A minibinder for a Pseudomonas fimbrial-type adhesion protein

Our target is a Pseudomonas protein containing a fimbrial-type adhesion domain, and our binder is a 79-residue miniprotein.

The target sequence: MNKGISAFCGVALAMSCGMASAVTSVTGGTIKFTGSVVNAACAVSAASSELTVNMGQVRLASFTGLGVEASKTRFNIELLDCDTAISQTATIKFQATASANSQAFDAGIGAGKATGIGLQIRDQNNIVVAPNAGVSTQTQLIPGRNILPFSVSYISVLGAVEAGDASANIDFVVNYQ

The starting binder: GEIEIKIKEGNKRMTFRLKGEKLDPELMELALDNIEFFVELLEKDPEEYAGVRQRIPLKNKDGEEAELEIELELEEEDN

In silico complex, binder last:
């Protein structure tokens, strides 16, 4: 009885030796994972960290003079998992190249970009948040999810405006108090 | 002063409360602008924005302050 059990163990070990490599393996591809871990009262939502705001088309004729705004479009920045024991308020700063008007961002990328057009961001109080140095009106945080409303408009920043690409990439920073 | 606006559209319920010592036309315009924004959020994506609660501080050019409280909800409807 016991010697028969030993023989079966020996056969099992022989079956595993050198014969396990009967599968074909090929290189597949690359999966990129992006994200971060932050030491802050809130976390910026994935949707807000890669936000695209579609402003549509605006007619050149809409710019009837210097400082005319057009195509006002709303967006929000979403803060998640907010812990109001750590911080009770937040502000937003927006960072990118300024236009000829220091209160508006440069708009247009590459050859064939629009001329004389900027992007102007306003907070919930309709107050301009200037490029780089501007700070949004404080938001009083609630525990958990917070939605911070903003708007963006095209604005003429030169007396002569020419049609073209008017896209821009603008970074934002959340400051907690 | 306090103004409350309740909007019900189908299974969507939205409550907006504007609170301030003096609610002048400028504060009312800022409040309505923000209300329209949150109404559009709930209309475009009800399941994403249901349960949103937010407080929006508002200030006019004279320094008068108000706070807009926002509550977005969905109700299940009976057949």
């Amino acid at each position: 009885m016991n010697k028969g059990i030993s023989a079966f163990c020996g056969v099992a070990l022989a079956m595993s030796c050198g014969m396990a490599s009967a599968v074909t393996s090929v290189t597949g591809g690359t999966i990129k994972f992006t994200g971060s871990v932050v030491n802050a009262a809130c976390a910026v939502s994935a949707a807000s960290s890669e936000l695209t705001v579609n402003m549509g088309q605006v007619r050149l004729a809409s710019f009837t003079g210097l400082g005319v705004e057009a195509s006002k479009t709303r967006f929000n920045i979403e803060l998640l998992d907010c812990d109001t024991a750590i911080s009770q308020t937040a502000t937003i700063k927006f960072q990118a190249t300024a236009s000829a008007n220091s209160q508006a961002f440069d708009a247009g990328i590459g050859a064939g970009k629009a001329t004389g057009i900027g992007l102007q961001i306003r907070d919930q109080n309709n107050i301009v948040v200037a490029p780089n140095a501007g700070v949004s009106t404080q938001t009083q945080l609630i525990p958990g999810r917070n939605i911070l409303p903003f708007s963006v408009s095209y604005i003429s920043v030169l007396g002569a405006v020419e049609a073209g690409d008017a896209s821009a990439n603008i970074d934002f920073v959340v400051n907690y108090q | 002063g306090e103004i409350e606006i309740k909007i019900k559209e189908g299974n969507k319920r939205m409550t907006f409360r504007l609170k301030g010592e003096k609610l002048d036309p400028e504060l009312m315009e800022l409040a309505l602008d923000n209300i329209e924004f949150f109404v559009e959020l709930l209309e475009k994506d009800p399941e994403e924005y249901a349960g949103v609660r937010q407080r929006i501080p508002l200030k006019n050019k004279d320094g008068e302050e108000a706070e807009l409280e926002i509550e977005l909800e969905l109700e299940e409807e009976d057949n």

The site combines strand residues of the target, including Arg74, Asn76, Ile147 and Pro149, with loops carrying Gln124, Asn125, Gln138 to Ile142, and Arg145. The binder faces it with its first helix, a loop and its third strand. Every structure and binding outcome here comes from computation, not experiment. We compare each variant with the parent, the best design up to that point.

1. With L41K, the parent is predicted to be by far the better binder. The binder's helix residue Leu41 only grazes the target's Asn76 and Ile147, yet lysine leaves no reliable docked model. So light a contact hardly explains the loss, though a charge beside Ile147 may be costly.

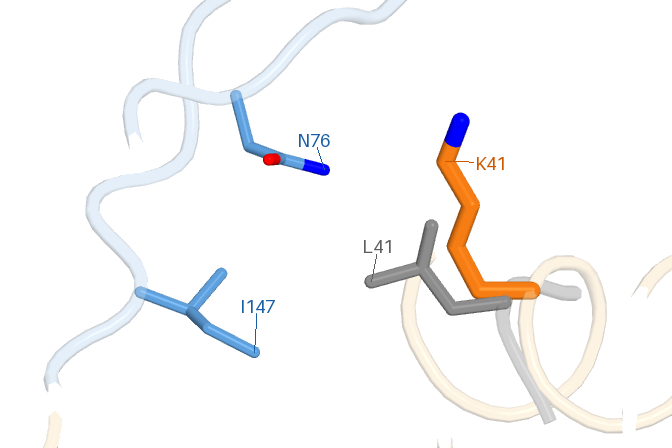
L41K near the target's Asn76 and Ile147, with the old side chain gray, the new one orange and target residues blue. Only one of the repeated predictions is pictured each time, with dashes for its possible hydrogen bonds; the text goes by what most predictions agree on, which may be fewer bonds.

2. The L30E+D33N variant is predicted to bind more weakly than the parent. On the binder's helix, Leu30 rests against the target's Asn125, and Asp33 forms a salt bridge with its Arg74. The variant has no dependable placement. Neutral asparagine cannot keep that charge pairing, but we cannot separate its effect from the glutamate's.

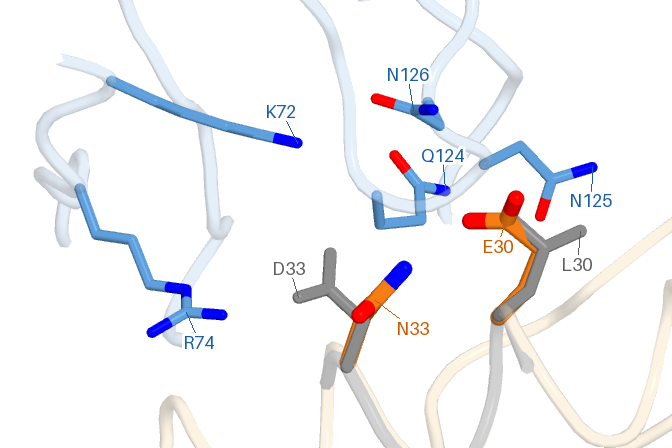
L30E+D33N beside the target's Arg74, Gln124 and Asn125.

3. When you put Y49V into the binder, predicted affinity falls. Tyr49, in the binder's loop, lies against the target's Arg145 and Ile147. With valine the docking becomes uncertain, plausibly because it lacks the ring's reach and broad face.

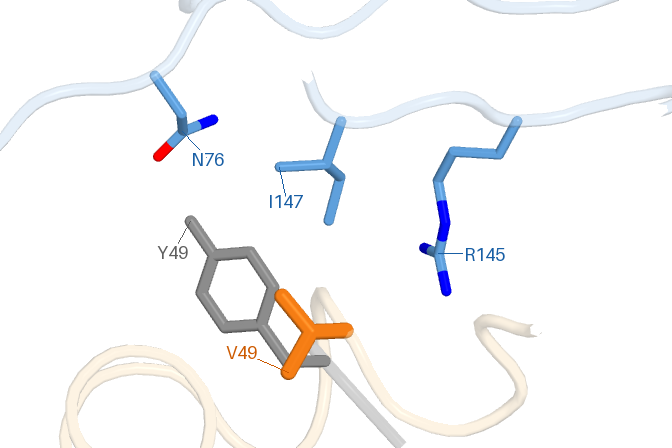
Y49V with the target's Arg145 and Ile147.

4. For F38V, the expected effect on affinity is strongly detrimental. The binder's helix presses Phe38 against the target's Ile147, and the valine variant finds no convincing pose. Valine is hydrophobic too, but it is probably too short here and is less comfortable in a helix.

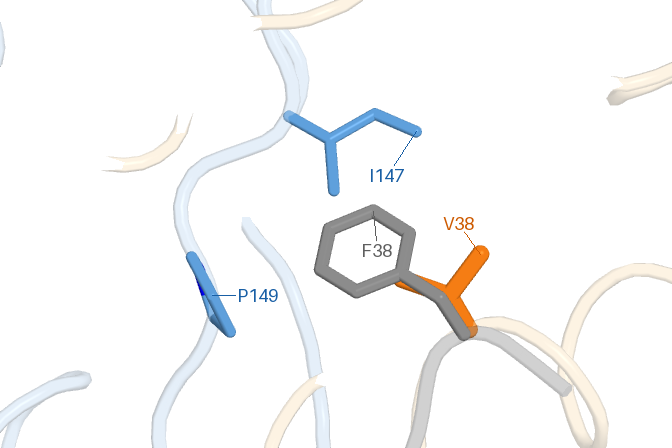
F38V with the target's Ile147 and Pro149.

5. The F37Y variant is modelled to associate more readily than the parent. The binder's Phe37 sits on the helix, against the target's Arg74, Phe75, Asn76 and Pro149. Tyrosine keeps this packing and adds hydrogen bonds to the backbone and side chain of Asn76, so its hydroxyl appears to suit this partly polar patch. We carry F37Y forward.

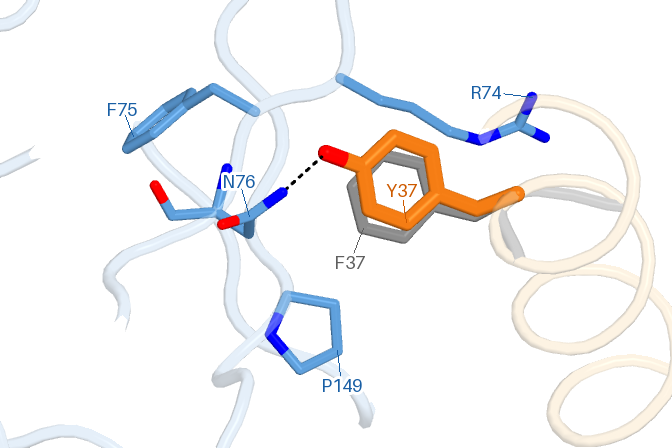
F37Y among the target's Arg74, Phe75, Asn76 and Pro149.

6. Engineered into the parent, Q54L greatly loosens predicted binding. Gln54, on the binder's third strand, touches the target's Asn146 and Ile147 and hydrogen-bonds to the Ile147 backbone. Leucine's side chain cannot make that bond, which may be why no trustworthy complex emerges.

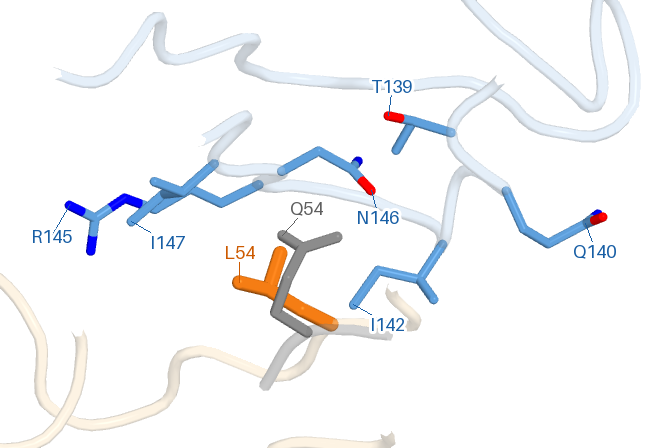
Q54L near the target's Asn146 and Ile147.

7. With L30K+Q54N, we expect the parent to be outperformed. The binder's Lys30 keeps leucine's contact with the target's Asn125 and adds a hydrogen bond to its backbone. The shorter Asn54 gives up Asn146 but still packs and hydrogen-bonds at Ile147. Nearby, the binder's Val52 reaches Arg145, Arg55 bonds to the Leu141 backbone, and the Pro57 backbone bonds to Asn125. We cannot apportion credit here, and both mutations join the parent.

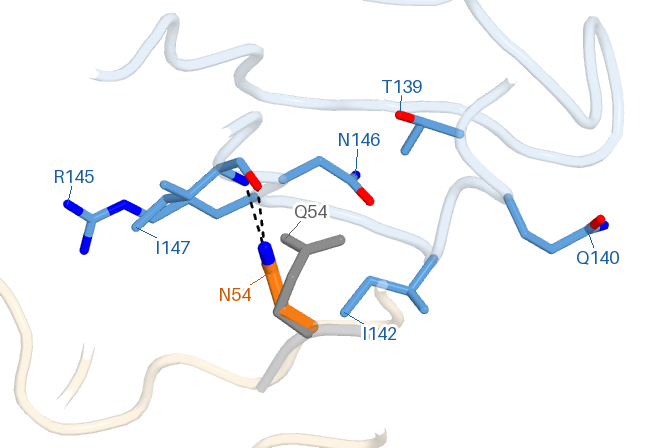
The Q54N mutation beside the target's Ile142, Asn146 and Ile147.

8. The L58F variant is expected to show much weaker binding than the parent. The binder's strand residue Leu58 fits against the target's Gln124 and Asn125, whereas phenylalanine only brushes them. The backbone bond from the binder's Pro57 to Asn125 also goes, suggesting that the ring disturbs how the strand sits.

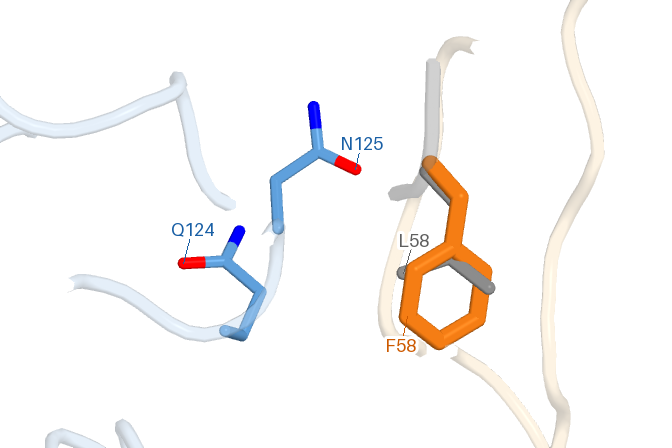
L58F with the target's Gln124 and Asn125.

9. Put L58K into the binder, and computed affinity drops sharply. Lysine might seem a natural partner for the target's polar Gln124 and Asn125, but no reliable pose results. Taken with phenylalanine, this suggests that the position needs leucine's compact, branched shape.

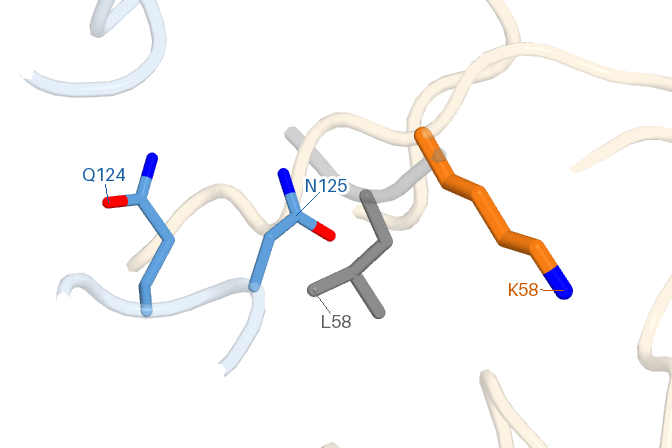
L58K, laid onto the parent's pose, beside the target's Gln124 and Asn125.

10. For N54S, the predicted effect on affinity is severely detrimental. Serine keeps the hydrogen bond to the target's Ile147 backbone but loses asparagine's packing on that residue. The binder's Tyr49 also leaves Arg145, and its Leu58 leaves Asn125. The hydrogen bond alone seems insufficient.

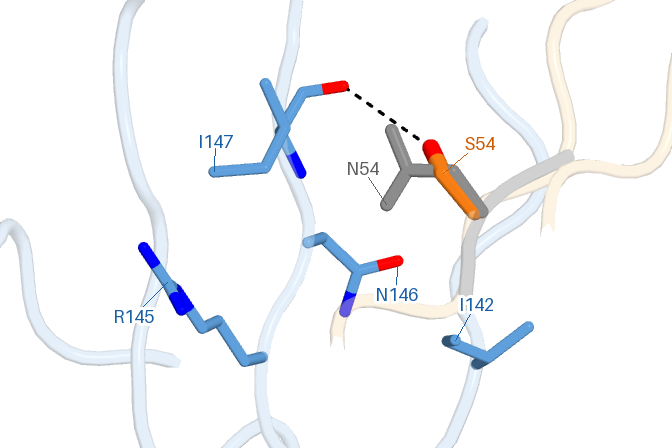
N54S near the target's Asn146 and Ile147.

11. The F38M variant is expected to associate far less readily. Where the binder's Phe38 packs against the target's Ile147, methionine only skims Ile147 and Pro149. The binder's strand also loses its hydrogen bonds from Arg55 to Leu141 and Pro57 to Asn125, along with Leu58's contact with Asn125. Since valine also fares badly, the broad, rigid ring probably matters.

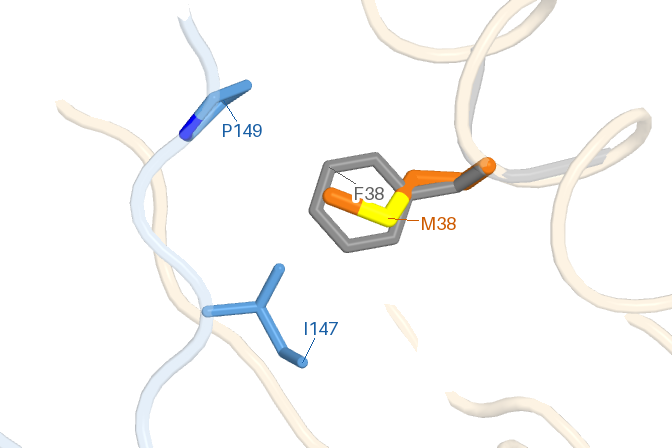
F38M with the target's Ile147 and Pro149.

12. Engineered into the parent, N54G greatly loosens modelled binding. Without a side chain, the binder's position 54 loses its hydrogen bond and packing at the target's Ile147 and is left just grazing Ile142. The binder's Pro57 and Leu58 also let go of Asn125, perhaps because glycine makes the strand more flexible.

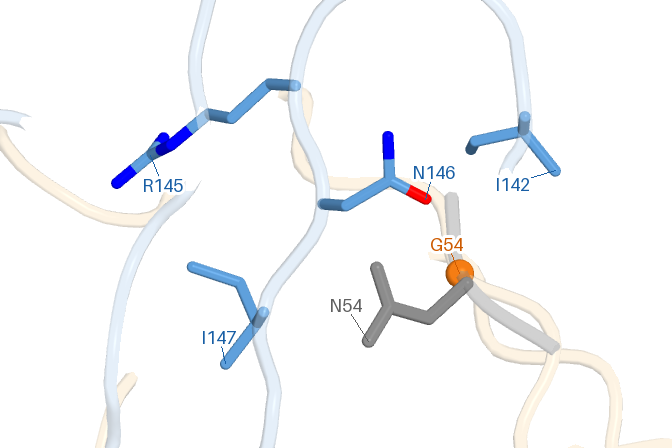
N54G near the target's Ile142 and Ile147.

13. With Y37W+Y49K, the parent is predicted to remain much the better binder. The variant replaces the binder's tyrosine at the target's Asn76 and the one against Arg145 and Ile147, and it cannot be docked with confidence. Tryptophan could crowd its patch, or lysine could repel Arg145; this variant alone cannot tell us.

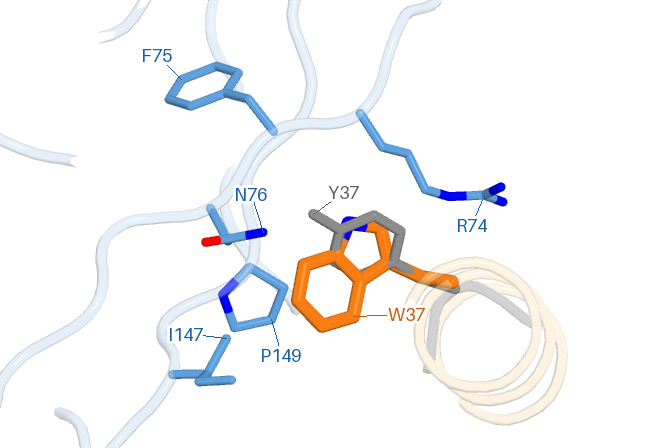
The Y37W mutation among the target's Arg74, Phe75, Asn76 and Pro149.

14. The P57S variant is predicted to show much stronger binding than the parent. Pro57, in the binder's strand, touches the target's Thr139 and bonds through its backbone to Asn125. Serine gives up Thr139, keeps the Asn125 bond, and adds a backbone bond to Gln124 and a hydrogen bond to the Gln140 backbone. Unlike proline, it offers a backbone NH and a hydroxyl. These apparently outweigh the lost packing of the binder's Tyr49 and Val52 on Arg145, and of Leu58 on Asn125. We carry P57S forward.

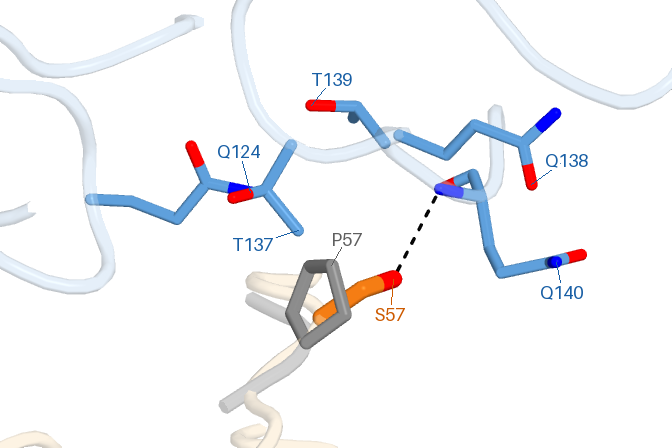
P57S among the target's Gln124, Thr139 and Gln140.

15. When you put N54Q into the binder, restoring the original residue, predicted affinity falls. Glutamine keeps the interactions with the target's Ile147 and regains Asn146, while the binder's Phe38 picks up Pro149. However, the binder's Ser57 loses its bonds to Gln124 and Gln140, and Leu58 leaves Gln124. The longer side chain may shift the strand out of position.

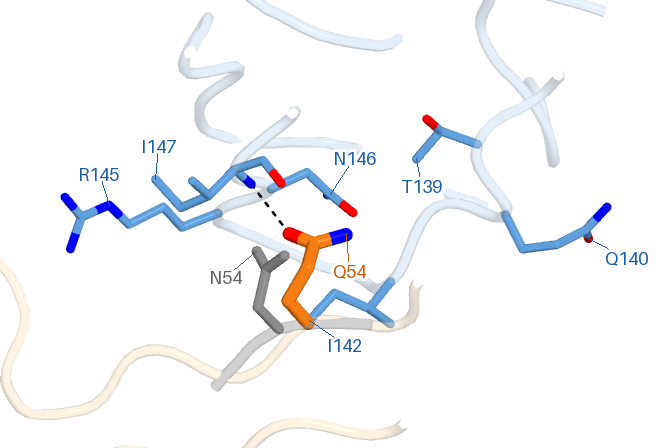
N54Q near the target's Asn146 and Ile147.

16. For Y37W alone, we expect essentially no effect on affinity. Tryptophan still lies against the target's Arg74, Phe75 and Asn76 and hydrogen-bonds to Asn76, though it loses Pro149 and the Asn76 backbone bond. This points toward Y49K as the trouble in variant 13, but that parent lacked Ser57, so doubt remains. We keep tyrosine.

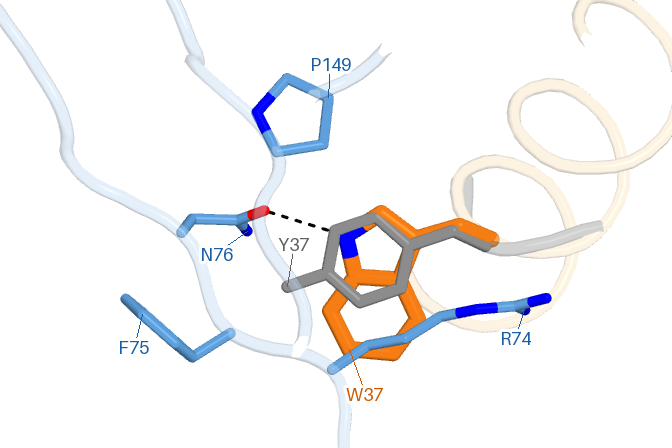
Y37W among the target's Arg74, Phe75, Asn76 and Pro149.

Our best design is therefore variant 14, which carries L30K+F37Y+Q54N+P57S. Its modelled interface is confident, and it is predicted to bind far better than the starting binder.

The final sequence: GEIEIKIKEGNKRMTFRLKGEKLDPELMEKALDNIEYFVELLEKDPEEYAGVRNRISLKNKDGEEAELEIELELEEEDN

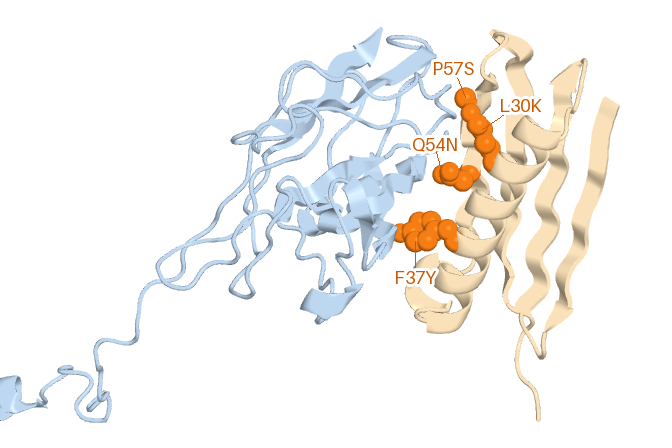
The whole final complex, target pale blue and binder pale orange, with side chains that differ from the start as orange spheres.

So what does this target want? On the binder's helix, the predictions favor an aromatic hydrogen-bond donor at 37, facing the target's Asn76, and phenylalanine at 38, against Ile147. They also favor keeping Leu41, and Tyr49 in the loop, both near Ile147. The binder's Lys30 bonds to Asn125, while Asp33 and Glu36 pair with Arg74 and Glu48 with Arg145, although none of these is tested alone.

On the binder's strand, the predictions favor small polar side chains that reach the target's backbone: asparagine at 54, which both bonds to and packs against Ile147, and serine at 57, facing Gln140. Position 58 prefers leucine, against Gln124. The predictions argue against giving up the rings at 38 or 49, lysine at 41 or 58, phenylalanine at 58, proline at 57, and a side chain at 54 that is nonpolar, longer than asparagine or too small to pack.